# A minibinder against a Rhodocyclales phage tail assembly protein

Target sequence: MDTKTITLETPLPRGETKIDSLTLRKPNVGALRGVSLRALLDMEANAIATVLPRISEPCLVAAEINTMAAPDLLQTGMVIAGFFLPREALAEANASVGSLT

Starting binder, 90 residues: SAKELAVYVAKKPIEALIEALLAELDKKDKKDKEVKKKKKIAKEALKKLEKADSAKELKNVLKDLESVVPPSYKKFYNDILKFVKAIMNQ

The binder's first and fourth helices lay against a mostly helical site on the tail assembly protein. Target L41, M43, L74, M78 and L85 offered a nonpolar surface, accompanied by polar E9, D42 and Q75. Every structure and binding outcome here came from computation rather than experiment. Each step mutated the working design, the best up to that point, and was compared with it.

## 1. L5→I + Y73→R + K75→R

Binder L5, in helix 1, touched target P86. In helix 4, Y73 lay against target P71 and K75 formed a salt bridge with target E9. The mutant was predicted to perform worse than the working design.

The binder shifted: I5 met target L90, R73 only grazed P71, and R75 hydrogen-bonded to the target's T7 backbone. Losing the ring-to-proline packing and the salt bridge may have contributed.

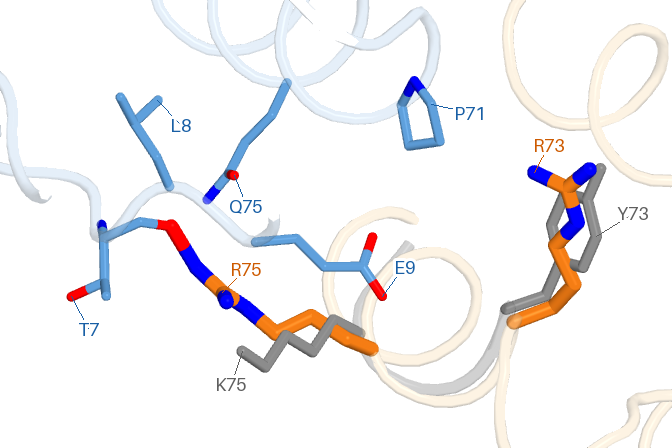
K75→R and Y73→R near target T7, E9 and P71, with the old binder overlaid on the new pose (old side chains gray, new orange, target residues blue). Only one of the repeated predictions is pictured each time, with dashes for its possible hydrogen bonds; some don't hold up in repeat predictions, and the text doesn't count them.

## 2. K12→D + S72→R + F76→M

Binder K12, in helix 1, touched target L41 and paired with D42. In helix 4, S72 brushed target E9 and P71, while F76 covered target M43, L74, Q75 and M78. The computed verdict was sharply reduced binding.

The complex could not be modelled reliably. An aspartate facing target D42 could have turned attraction into repulsion, though that mutation was not isolated.

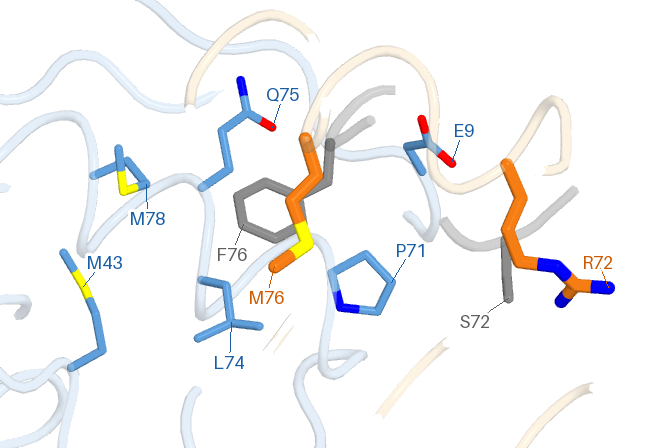
F76→M and S72→R near target E9, M43, P71 and M78.

## 3. V9→I + D79→I + A86→L

Binder V9, in helix 1, touched target L85. In helix 4, D79 hydrogen-bonded to target Q75, and A86 skimmed target E92, A93 and N94. The predicted effect on binding was strongly negative.

No dependable placement emerged. Isoleucine cannot make the side-chain bond to Q75, and added bulk at the other two positions may have crowded the interface.

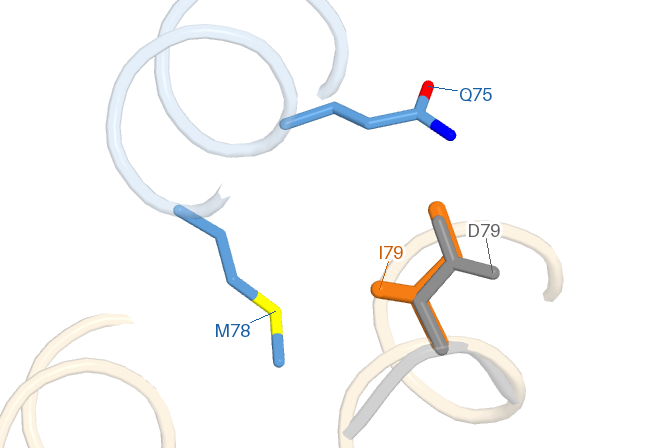
D79→I on the earlier pose, beside target Q75 and M78.

## 4. F76→L

Binder F76 rested on target M43, L74, Q75 and M78. With leucine in place, the modelled binder plausibly bound about as well as before.

L76 touched target P71 and L74 in a shifted pose. Binder Y8 gained a hydrogen bond to target D42 and binder V9 reached target L41, perhaps offsetting the lost contacts. F76 stayed.

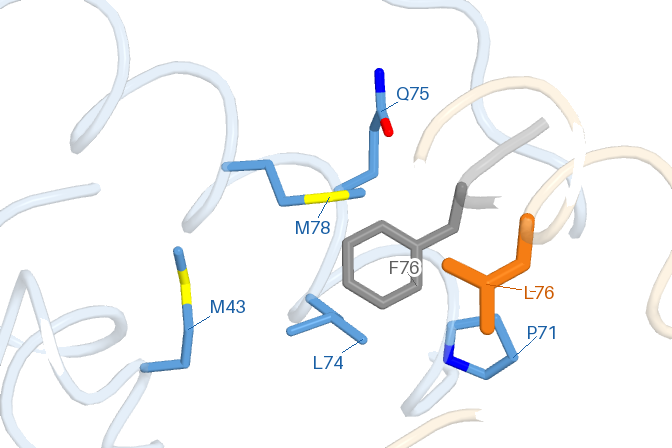
F76→L among target M43, P71, L74 and M78.

## 5. D79→L + A86→W + Q90→Y

Binder D79 bonded to target Q75, A86 had little contact, and the terminal Q90 touched target E92. Set against the working design, the variant's predicted binding was inferior.

The binder took a different pose, with W86 against target K4, V79, G82 and R87. L79 touched Q75 without a hydrogen bond, and Y90 found no stable partner. The large tryptophan may have favored a poorer overall fit.

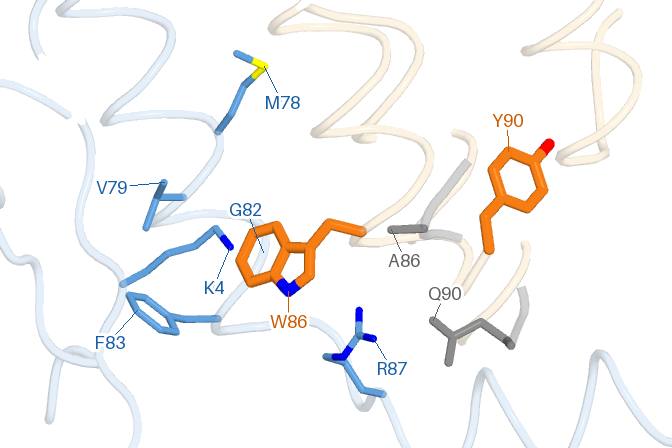
A86→W and Q90→Y near target K4, V79, G82 and R87, with the old binder overlaid on the new pose.

## 6. F76→M

Binder F76 still covered target M43, L74, Q75 and M78. The model suggested that methionine left affinity higher than before, and M76 entered the working design.

M76 touched target P71, and the binder shifted, bringing its Y8 onto target D42 and its V9 onto target L41. Leucine had produced similar gains, so the contacts do not explain methionine's advantage.

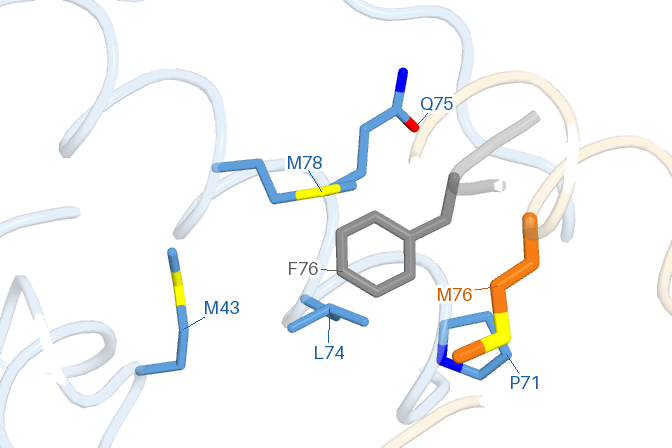
F76→M among target M43, P71, L74 and M78.

## 7. F83→L

In the working design, binder F83 of helix 4 lay against target M43, M78 and A81. The leucine form was predicted to perform far worse.

Its placement on the target was uncertain. Leucine is also hydrophobic but smaller, and probably left this patch inadequately covered in that design.

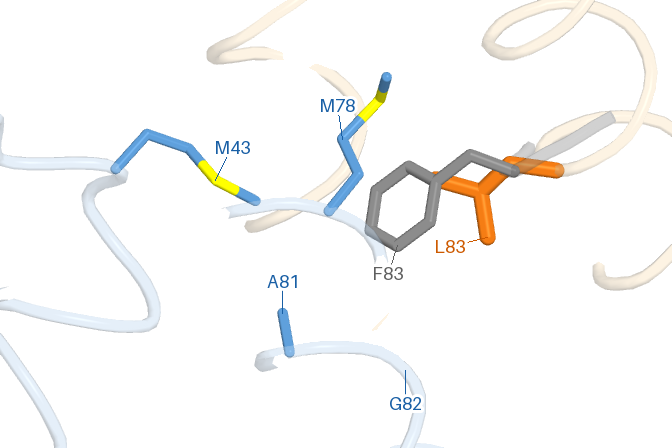
F83→L on the earlier pose, beside target M43, M78 and A81.

## 8. A2→K + D79→H + I87→M

Binder A2, at the start of helix 1, grazed target N94. D79 bonded to target Q75, and I87, late in helix 4, brushed target L85. The verdict from modelling was greatly reduced binding.

K2 reached target L90, H79 kept the Q75 bond, and M87 settled on L85. However, the pose shifted and binder K75 lost hydrogen bonds to target T7 and Q75, which may have outweighed the new packing.

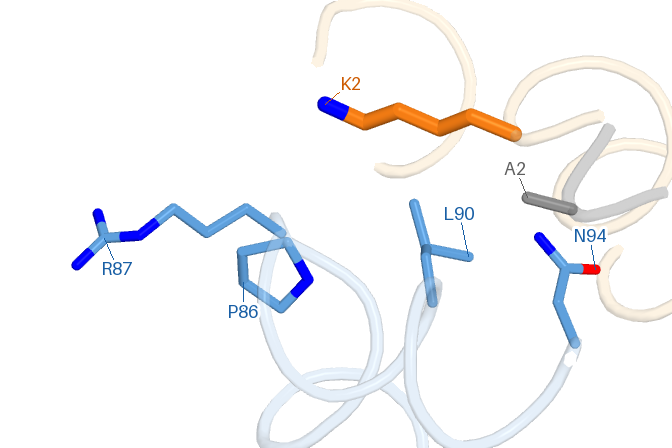
A2→K near target P86, R87, L90 and N94.

## 9. K12→Q + S72→M + D79→A

Binder K12 paired with target D42 and touched M43. Binder S72 grazed target E9, and D79 bonded to target Q75. The expected effect on binding was heavily negative.

No reliable complex was obtained. Removing a salt bridge and a hydrogen bond together may have been too costly, but the individual effects could not be separated.

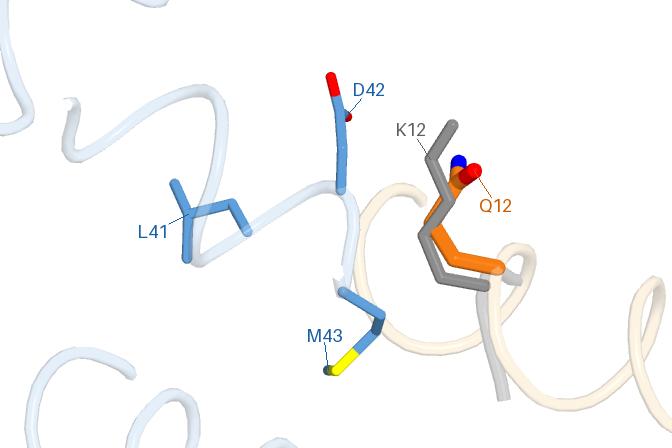
K12→Q beside target L41, D42 and M43.

## 10. E57→D + K75→N + F83→L

Binder E57, in helix 3, had no persistent target contact. K75 touched target E9 and hydrogen-bonded to target T7 and Q75, while F83 covered target M43, M78 and A81. With these mutations, the modelled binder plausibly bound much worse.

In a shifted pose, N75 bonded to target T7 and E9, but neither D57 nor L83 engaged the target. Given step 7, losing the F83 ring was the likeliest cause.

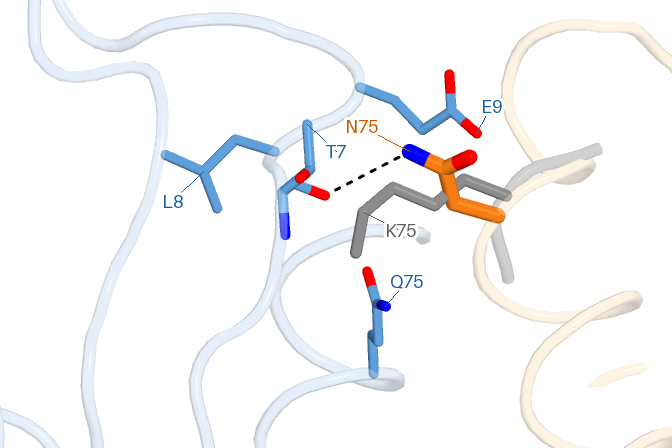
K75→N near target T7, E9 and Q75, with the old binder overlaid on the new pose.

## 11. K12→L + D79→Y + F83→I

Binder K12 paired with target D42, D79 bonded to target Q75, and F83 covered target M43, M78 and A81. The variant's computed binding was far inferior to the working design's.

The binder could not be placed with confidence. Two charged side chains and the ring had gone at once, and isoleucine may have shared leucine's shortfall at position 83.

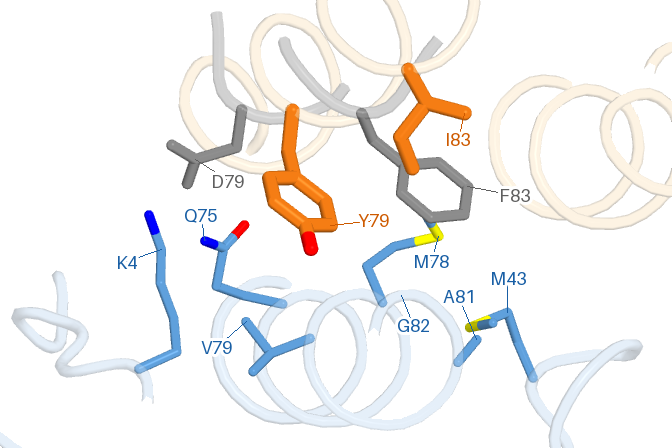
D79→Y and F83→I near target M43, Q75, M78 and A81.

## 12. Y8→Q + P13→L + K75→Q

In helix 1, binder Y8 hydrogen-bonded to target D42, and P13 touched target M43, L74 and M78. Binder K75 contacted target T7, E9 and Q75. The model put affinity far lower than before.

With no trustworthy structure, the cause stayed unclear. Glutamine can form hydrogen bonds, but may not have reproduced the reach and packing of tyrosine at position 8.

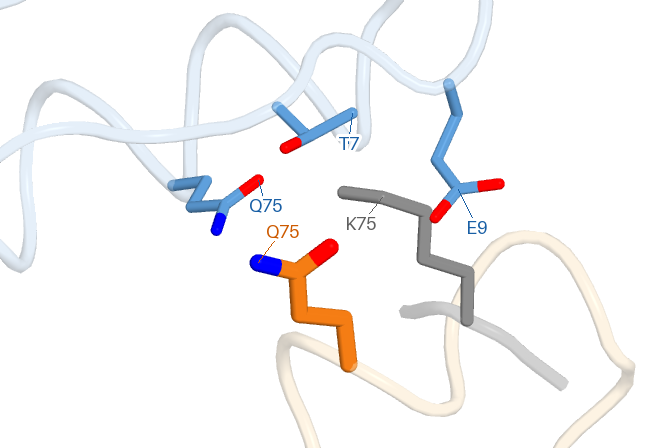
K75→Q beside target T7, E9 and Q75.

## 13. P13→F + K75→N

Binder P13 sat against target M43, L74 and M78, and K75 contacted target T7, E9 and Q75. This form was predicted to perform far better than the working design, and both mutations were carried forward.

In the shifted complex, F13 covered target M43, M78 and A81, the patch previously held by binder F83. N75 hydrogen-bonded to target E9. Phenylalanine offers more nonpolar surface than proline and suits a helix better, which probably helped, although neither mutation was tested alone.

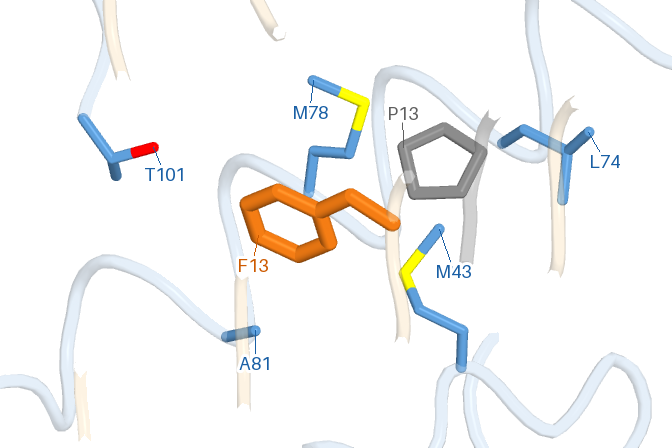
P13→F among target M43, L74, M78 and A81.

## 14. A42→L + M76→Y + F83→L

Binder A42, in helix 2, made no lasting target contact. M76 now touched target L74, Q75 and M78, and F83 lay on target L85 and A93. The computed verdict was improved binding, and all three mutations joined the working design.

Y76 kept methionine's partners and added target M43. L83 touched target L85, while L42 stayed off the interface. The tyrosine ring may have extended the packing, but its share was not isolated. Leucine at 83 was probably tolerable now because F13 covered the patch it had left exposed before.

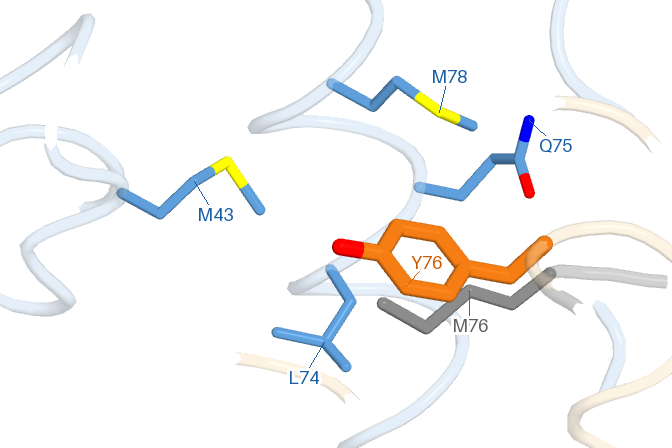
M76→Y among target M43, L74, Q75 and M78.

## 15. K12→Q

Binder K12 still touched target D42, but no longer through a salt bridge. The predicted effect of glutamine on binding was neutral, and K12 stayed.

Q12 kept that contact, and binder Q90 gained a hydrogen bond to the target's E88 backbone. A positive charge at 12 appeared dispensable in this pose.

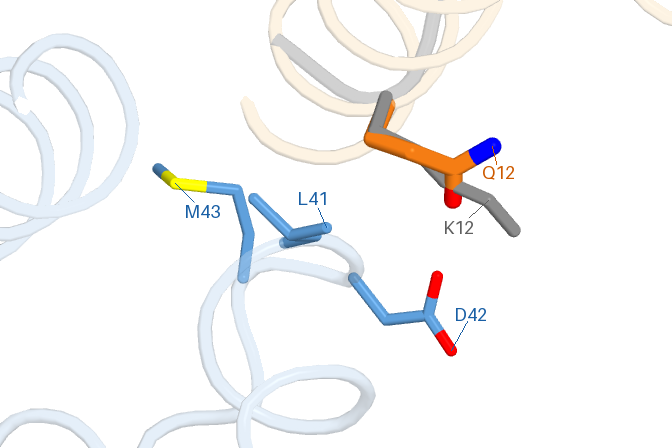
K12→Q next to target L41, D42 and M43.

## 16. D79→E

Binder D79 hydrogen-bonded to target Q75 and touched M78. With glutamate, the modelled binder plausibly bound much the same, so D79 remained.

The longer acid kept the M78 contact but lost the Q75 bond, suggesting that this bond was not essential here.

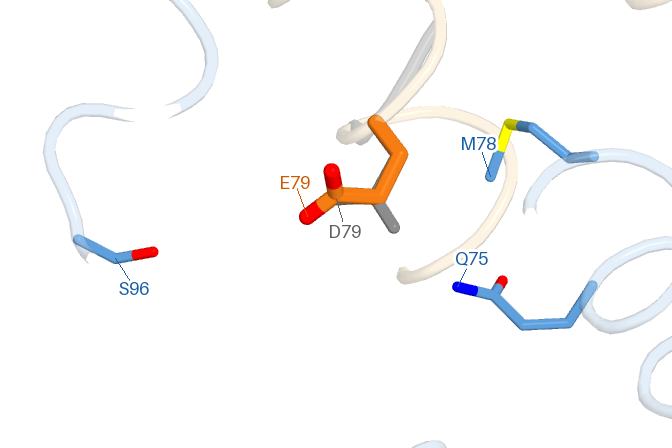
D79→E near target Q75, M78 and S96.

## 17. A16→D + Y76→W

Binder A16, in helix 1, touched target M43, and Y76 covered target M43, L74, Q75 and M78. Against the working design, the variant's predicted binding was far inferior.

No convincing arrangement emerged. Aspartate may have put a charge against nonpolar M43, tryptophan may have been too large, or both.

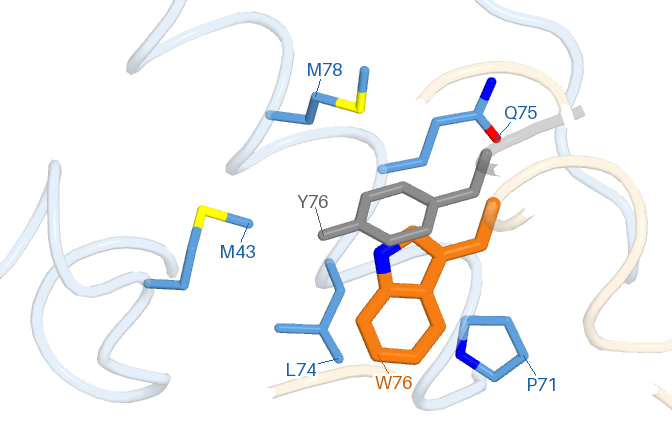
Y76→W among target M43, L74, Q75 and M78.

## 18. D32→S

Binder D32 lay in a loop without a regular target partner. The model suggested that serine left affinity about where it was, and D32 was retained.

S32 was likewise out of contact, which probably explains why removing the charge mattered little.

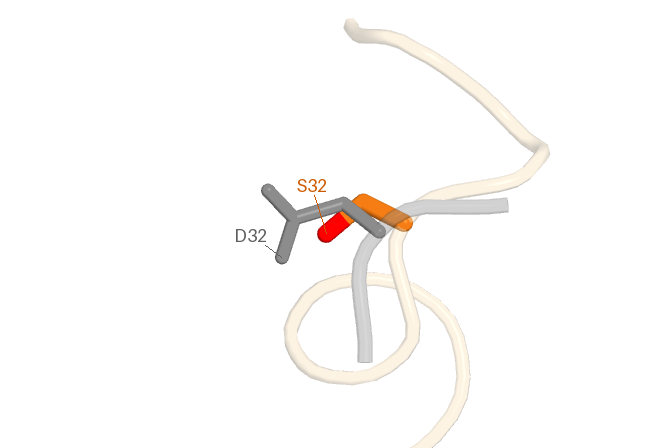
D32→S, with no target residue close enough to draw.

## 19. E24→W + Y76→L + Q90→K

Binder E24, in helix 1, grazed target A70. Y76 covered target M43, L74, Q75 and M78, and Q90 brushed target E88. The mutant was predicted to perform far worse and was not kept.

W24 found no stable partner, and K90 touched target E92. L76 kept L74 and Q75 but lost M43 and M78, while binder Y73 lost target L74. Thinner packing may have been responsible. Leucine had been neutral in step 4, so any cost at 76 probably depended on the surrounding residues.

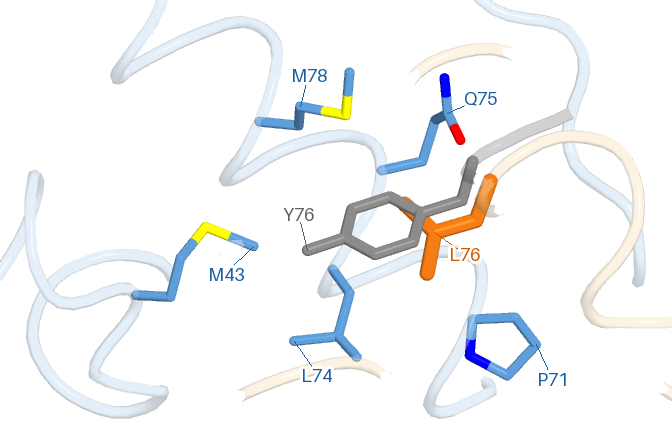
Y76→L among target M43, L74, Q75 and M78.

## The resulting design

The best design came from step 14 and carried P13→F + A42→L + K75→N + F76→Y + F83→L. Its interface was modelled with confidence, and its predicted binding was far better than the starting binder's.

Final sequence: SAKELAVYVAKKFIEALIEALLAELDKKDKKDKEVKKKKKILKEALKKLEKADSAKELKNVLKDLESVVPPSYKNYYNDILKLVKAIMNQ

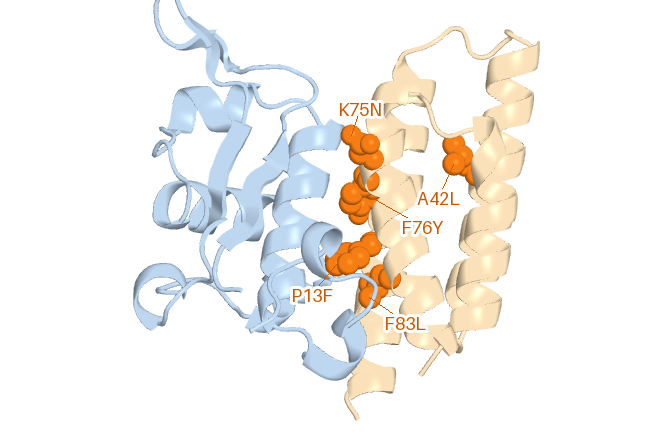
The whole final complex, with the target pale blue, the binder pale orange and side chains that differ from the start as orange spheres.

## What the target wants from a binder

The predictions favored broad hydrophobic coverage of target M43, L74, M78 and A81, supplied by aromatic residues at binder positions 13 and 76. Around them, small A16 met target M43, Y73 lay on target P71 and L74, V9 on target L41 and L85, and L83 on target L85. Binder A2 and L5 touched target P86.

The favored design also had hydrogen-bonding side chains around this core: binder Y8 to target R38 and D42, N75 to target E9, D79 to target Q75, and N89 to target E92. Glutamine served as well as lysine at binder position 12, and glutamate as well as aspartate at 79.

The clearest thing to avoid was removing the ring over target M43, M78 and A81 without another to replace it. The predictions also disfavored designs with an acid at binder position 12 or 16, tryptophan at 76, bulk at 86, or a nonacidic residue at 79. Those mutations appeared only in combinations, so their individual costs remained uncertain.